The target was a phage tail protein from Enterobacterales: MNYKTTCGPYTIDLSSADGWARINGVKPETQKITPIGTGGSTNREPDNVKMEWMVDTDQPGRWVGLEYIKRNGKAILNAQWLQASMNAPRQYATYDCVKVK

The starting binder was a nanobody, numbered sequentially along its chain: EVQLVESGGGLVQPGGSLTLSCAASGFTSSLNWMAWYRQAPGKKRELVAGVLNVDLPAYMDSVKGRFTISRDNAKNSVYLQMNSLRAEDTAVYYCAAYDRRPRSGDYWGQGTLVTVSS

Predicted complex (target, then binder):
């Protein structure tokens, strides 16, 4: 599909022909797409869907797990940084998503 | 609260294999990502592999093709199959589990030692 959205610091591009998202231009390590509720995605736009990614960060040994949830046209992105140390404080954020025109 | 217990570490020759296990107990229904980390002497702890649910694994580059992470939610367990072991894989391996709820903590095991030596 040809669809791009911004969620805080993340740009998610669903335009690639290989069926993989690009997160800030980078293909994620993993991708899972799960329908949620009724009235699912169209060829032009996702809806009623959860998309889950694991993405490398620029810090060695740290990855971020991303959870995109779009329900009835409203989308958010949850970000959970997978900490490399039990001494590090937990990092978790939720962003509202807006379509890129 | 969640408790994680690792097992399966030991001494193995280069080219050998080991299976690490991590059993989770307690309130496990909101656990999200589960992962294996390792820490070699004098080095920082690094993420080796992570898995969401039973079918979404990710690996660091140096272990791709050699290690396989799997998860059995019925047994509340995660496994790391390590094949073609090398001396640089020598480390204490830690299991970690992450809760999807924002107010919950991250959980860690005590570690299990893997030594790859002739």

All structures, and every gain or loss in binding described here, were computed rather than measured.

## Variant 1: positions 50 and 102

Mutating Gly50 to Asn in CDR2 and Pro102 to Lys in CDR3 weakened predicted binding relative to the starting design, which served as the template. Gly50 had only grazed target Met54, whereas Pro102 had rested against target Tyr92. The variant could not be placed reliably on the target, so its contacts were unknown and neither mutation could be singled out.

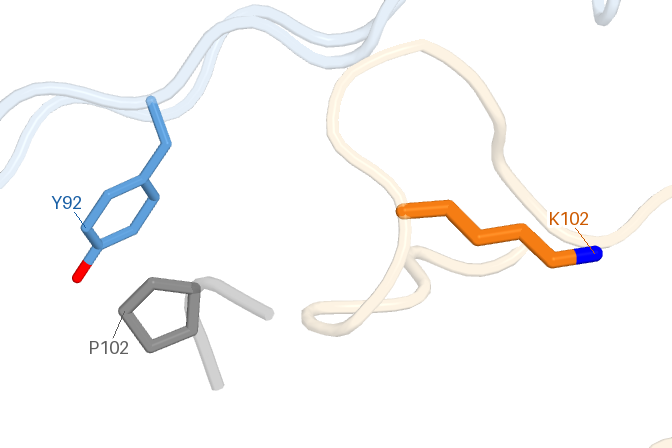
Pro102 to Lys is overlaid on the template pose near target Tyr92, with the old side chain gray, the new one orange and the target blue. These views use one predicted model apiece and draw its polar contacts as dashes; the text goes by what most predictions agree on, which may be fewer bonds.

## Variant 2: position 105

Gly105 to Pro, in CDR3, was predicted to be deleterious. The glycine had made only marginal contact with target Arg90, but its neighbours Ser104 and Asp106 both engaged that residue. Proline restricts the backbone and may have disturbed this arrangement, although no dependable model of the complex emerged.

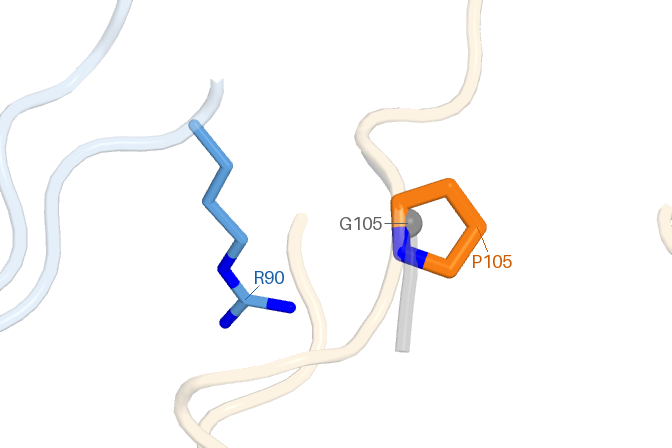
Gly105 to Pro is overlaid on the template pose beside target Arg90.

## Variant 3: positions 58 and 106

The variant combining Ala58 to Trp in CDR2 with Asp106 to Glu in CDR3 ranked worse than the template. Ala58 had sat against target Met54 and Trp63, and Asp106 had formed a salt bridge with target Arg90. The indole may have been too bulky, or the longer acid poorly aligned, but the binding mode was too uncertain to tell.

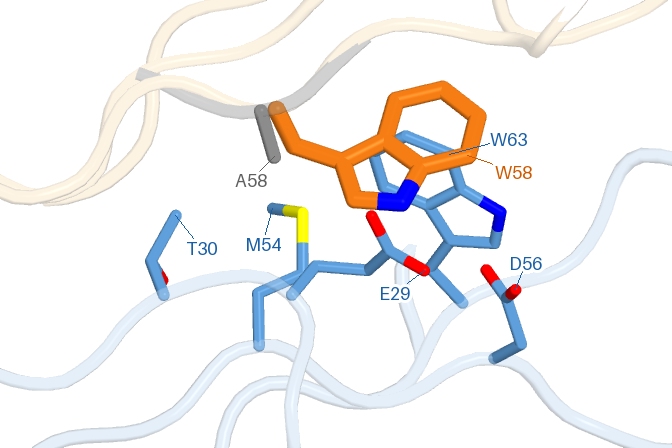
Ala58 to Trp is overlaid on the template pose among target Glu29, Thr30, Met54, Asp56 and Trp63.

## Variant 4: position 102

With Pro102 to Ser alone, the nanobody was predicted to bind more weakly. No reliable pose was obtained. Proline had both packed against target Tyr92 and constrained the CDR3 backbone, and losing either role could explain why serine here, like lysine earlier, accompanied a setback.

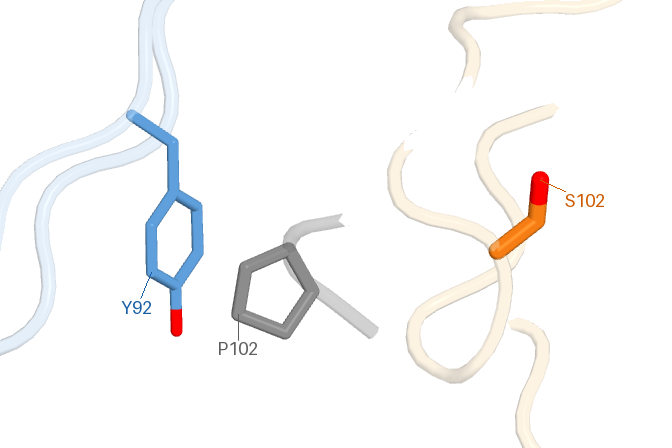
Pro102 to Ser is overlaid on the template pose next to target Tyr92.

## Variant 5: positions 58 and 98

Ala58 to Gly in CDR2, together with Tyr98 to Gln in CDR3, underperformed in silico. Tyr98 had lain against target Leu82 and hydrogen-bonded to the backbone of target Gln83, while Ala58 had touched target Met54 and Trp63. Both mutations removed nonpolar surface, a plausible cost, though the new interface could not be modelled with confidence.

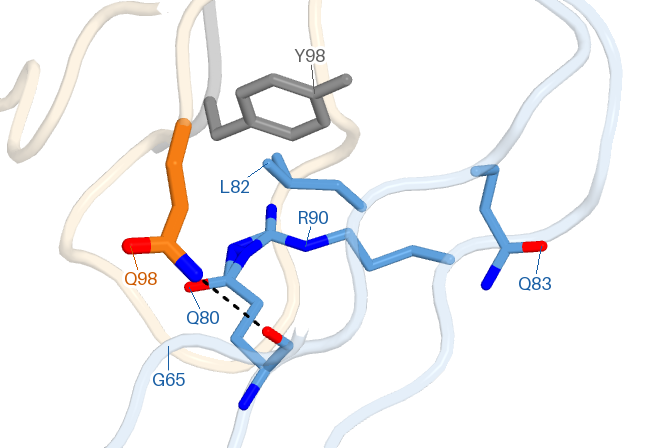
Tyr98 to Gln is shown with target Gln80, Leu82, Gln83 and Arg90.

## Variant 6: position 104

Changing Ser104 to Asp in CDR3 made predicted binding weaker. Ser104 had hydrogen-bonded to target Arg90 through its backbone, which aspartate could in principle also do. An acid near an arginine might seem attractive, but the variant had no well-defined pose, and the contacts did not explain the result.

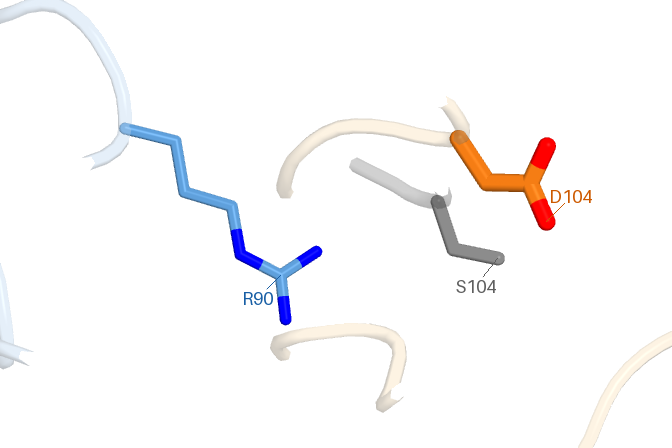
Ser104 to Asp is shown beside target Arg90.

## Variant 7: positions 32 and 57

Asn32 to Pro in CDR1 and Pro57 to Asn in CDR2 were jointly predicted to be deleterious. Asn32 had hydrogen-bonded to target Gln80, and Pro57 had only brushed target Thr30. Loss of that bond or altered loop shapes may have been responsible, but the variant's placement remained unresolved.

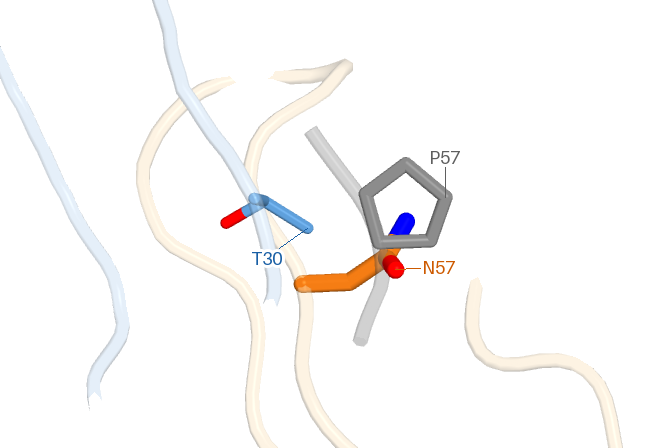
Pro57 to Asn is shown near target Thr30.

## Variant 8: position 100

The CDR3 mutation Arg100 to Phe ranked worse. The arginine had formed a salt bridge with target Glu67 while lying close to the like charge of target Lys50. Phenylalanine would remove both attraction and repulsion, so the attraction may have mattered more, although there was no trustworthy pose to confirm this.

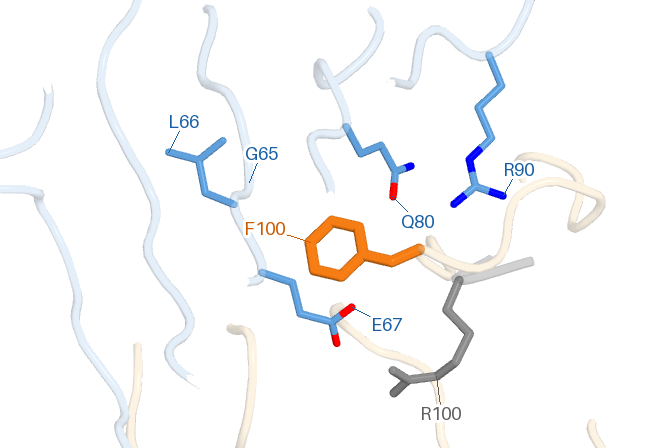
Arg100 to Phe is shown with target Gly65, Leu66, Glu67, Gln80 and Arg90.

## Variant 9: positions 55 and 106

A variant carrying Asp55 to Gly in CDR2 and Asp106 to Met in CDR3 was predicted to bind more weakly, leaving the starting design as the template. The aspartates had paired with target Lys32 and Arg90, respectively. The new contacts were uncertain, but neither replacement could form a salt bridge, which probably contributed.

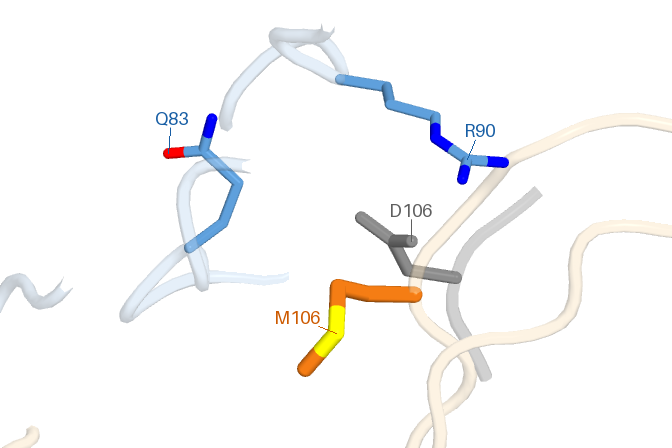
Asp106 to Met is overlaid on the template pose near target Gln83 and Arg90.

## Variant 10: position 52

Leu52 to Lys, in CDR2, was predicted to be beneficial. The leucine had pressed a nonpolar side chain against target Glu52, whereas lysine formed salt bridges with both target Glu52 and Glu67. Elsewhere, the backbone of binder Pro102 gained a hydrogen bond to target Arg90. A flexible cation apparently suited this acidic patch better than a hydrocarbon did, and the variant became the template.

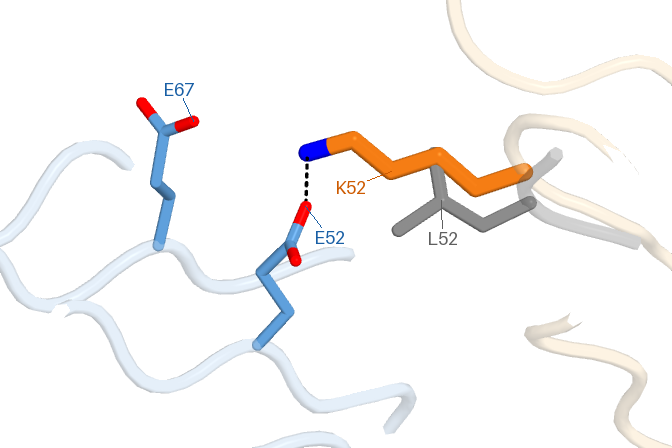
Leu52 to Lys is shown with target Glu52 and Glu67.

## Variant 11: positions 57 and 58

When Pro57 to Thr and Ala58 to Lys were added in CDR2, predicted binding was far stronger. In the template, Ala58 had packed against target Thr30, Met54 and Trp63. Lysine kept the latter two contacts and added salt bridges to target Glu29 and Asp56. Its methylene chain can lie along a nonpolar surface while its charged tip reaches nearby acids, a combination that neither tryptophan nor glycine had offered.

Thr57 scarcely touched target Thr30, to which the Pro57 backbone had been hydrogen-bonded in the template. Binder Leu56 exchanged packing on target Lys32 for target Trp53, and binder Tyr37 lost its contact with target Ala84. The new salt bridges were the likeliest source of the gain, but the mutations were not tested separately. Both were carried forward with Lys52.

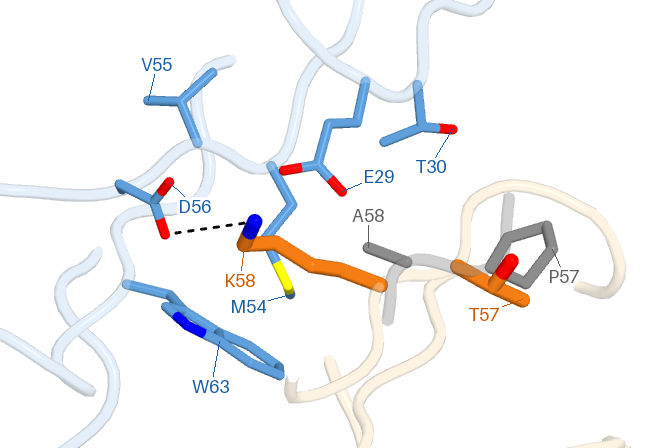
Ala58 to Lys and Pro57 to Thr are shown with target Glu29, Thr30, Met54, Asp56 and Trp63.

## Variant 12: positions 52 and 99

Lys52 to Leu in CDR2, paired with Asp99 to Glu in CDR3, ranked far worse than the new template. Leucine gave up the salt bridges to target Glu52 and Glu67 and made only glancing contacts. Glu99 kept the backbone hydrogen bond to target Arg90 but lost the one to target Gln80, and binder Asp106 no longer formed its salt bridge. New contacts from binder Asn53 to target Glu52 and binder Tyr98 to target Arg90 evidently did not compensate.

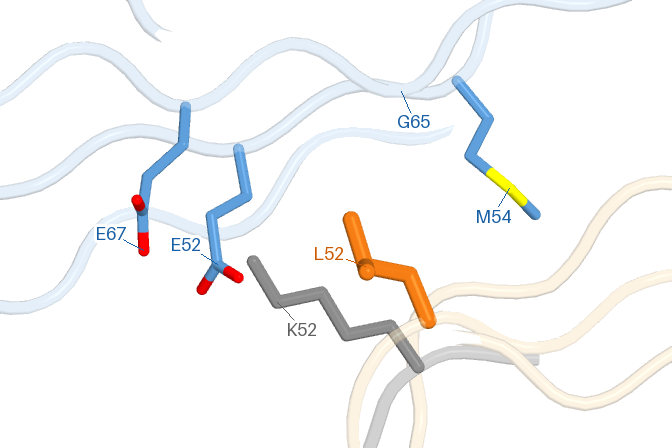
Lys52 to Leu is shown with target Glu52, Met54, Gly65 and Glu67.

## Variant 13: positions 54 and 101

Val54 to Asn in CDR2 and Arg101 to Tyr in CDR3 together underperformed by a wide margin in silico. Val54 had made no lasting contact, whereas asparagine hydrogen-bonded to target Glu52 and, through its backbone, to target Lys32. Tyr101, however, lost the backbone hydrogen bond that Arg101 had made to target Arg90, and binder Asp106 lost its packing and salt bridge there too. The disruption around target Arg90 may have outweighed the added CDR2 contacts.

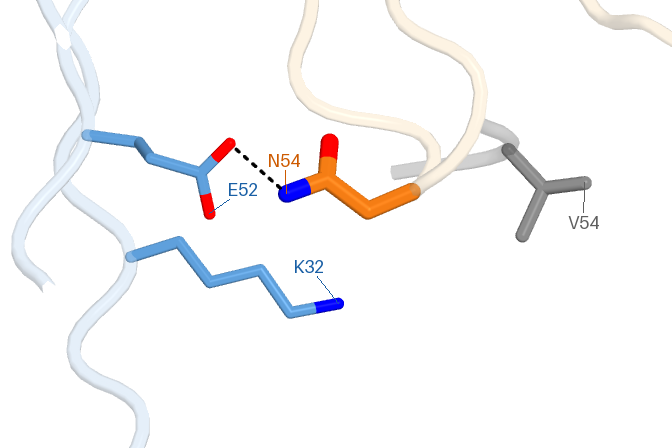
Val54 to Asn is shown near target Lys32 and Glu52, with the template overlaid on the variant's pose.

## Variant 14: position 52

On its own, Lys52 to Leu was predicted to be strongly deleterious. Leucine settled against target Met54 and Gly65, and binder Asn53 gained a hydrogen bond to target Glu52, but the lysine's salt bridges were gone. This isolated the value of Lys52 and suggested that nonpolar packing could not replace charge pairing here. It also left the effect of Glu99 in variant 12 uncertain.

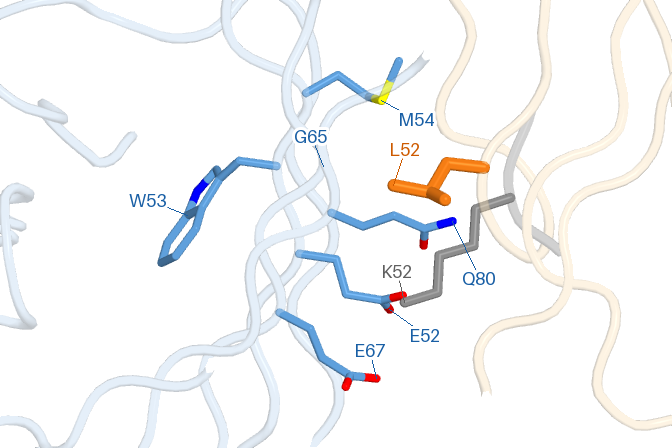
Lys52 to Leu is shown among target Glu52, Trp53, Met54, Gly65, Glu67 and Gln80.

## Variant 15: positions 52 and 54

With both Lys52 to Leu and Val54 to Asn, the nanobody was predicted to bind far more weakly. Leu52 lay against target Met54 and Leu82 instead of bridging the two glutamates, while Asn54 again hydrogen-bonded to target Lys32 and Glu52. A neutral amide apparently could not stand in for the missing positive charge.

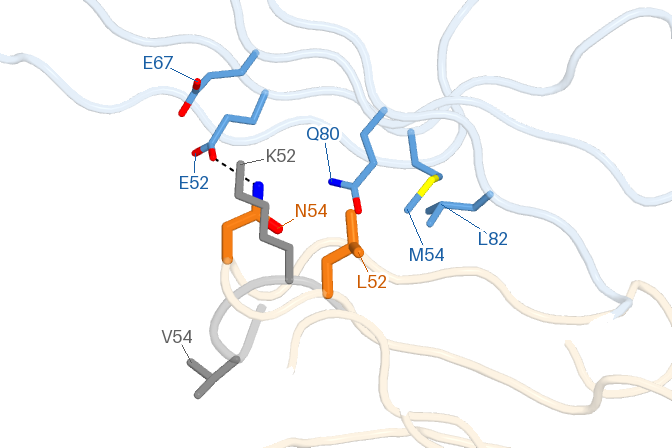
Lys52 to Leu and Val54 to Asn are shown with target Glu52, Met54, Glu67, Gln80 and Leu82.

## Variant 16: positions 98 and 99

The adjacent CDR3 mutations Tyr98 to Gln and Asp99 to Glu ranked worse than the template. Gln98 traded the tyrosine's contacts with target Leu82 and Gln83 for packing on target Gln80 and a hydrogen bond to the backbone of target Trp81. Glu99 lost the backbone hydrogen bonds to target Gln80 and Arg90, and binder Asp106 shifted its packing from target Arg90 to Gln83. Either mutation could have unsettled the loop, and neither was kept.

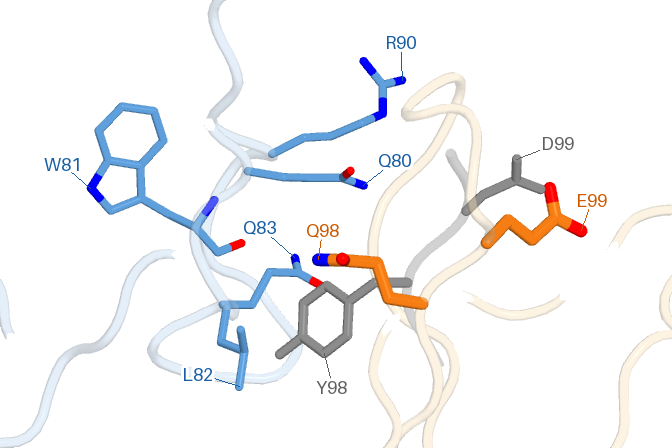
Tyr98 to Gln and Asp99 to Glu are shown with target Gln80, Trp81, Leu82, Gln83 and Arg90.

## What the predictions favored

The best design was variant 11, which carried Leu52 to Lys, Pro57 to Thr and Ala58 to Lys and ranked far better than the start: EVQLVESGGGLVQPGGSLTLSCAASGFTSSLNWMAWYRQAPGKKRELVAGVKNVDLTKYMDSVKGRFTISRDNAKNSVYLQMNSLRAEDTAVYYCAAYDRRPRSGDYWGQGTLVTVSS

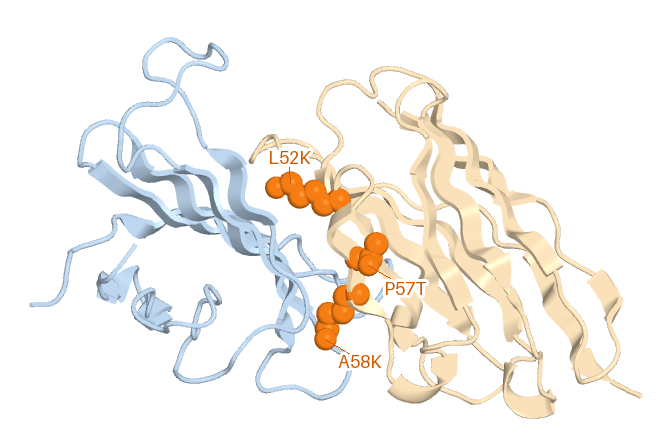
The final complex is shown with the target pale blue, the binder pale orange and the side chains that differ from the start as orange spheres.

The predictions favored long, positively charged side chains in CDR2 facing the target's acids. The clearest case was Lys52, paired with target Glu52 and Glu67. Lys58, tested only alongside Thr57, reached target Glu29 and Asp56 while packing on target Met54 and Trp63. Binder Lys64 also paired with target Glu29, and binder Asp55 and Asp106 supplied acids for target Lys32 and Arg90.

Aromatic and aliphatic groups covered the target's nonpolar surface: binder Trp33, Leu47 and Tyr98 gathered around target Leu82, and binder Tyr94 and Trp108 met target Met86. CDR3 held target Arg90 through the backbones of Asp99, Arg101 and Ser104, so loop shape probably mattered alongside side-chain chemistry.

Every variant that altered CDR3 ranked worse, although many carried a second mutation. The predictions therefore favored leaving that loop intact, particularly Arg100, Pro102, Ser104 and Gly105, each of which was mutated alone. They also argued against giving up the charge at binder position 52 for nonpolar packing or neutral hydrogen bonds.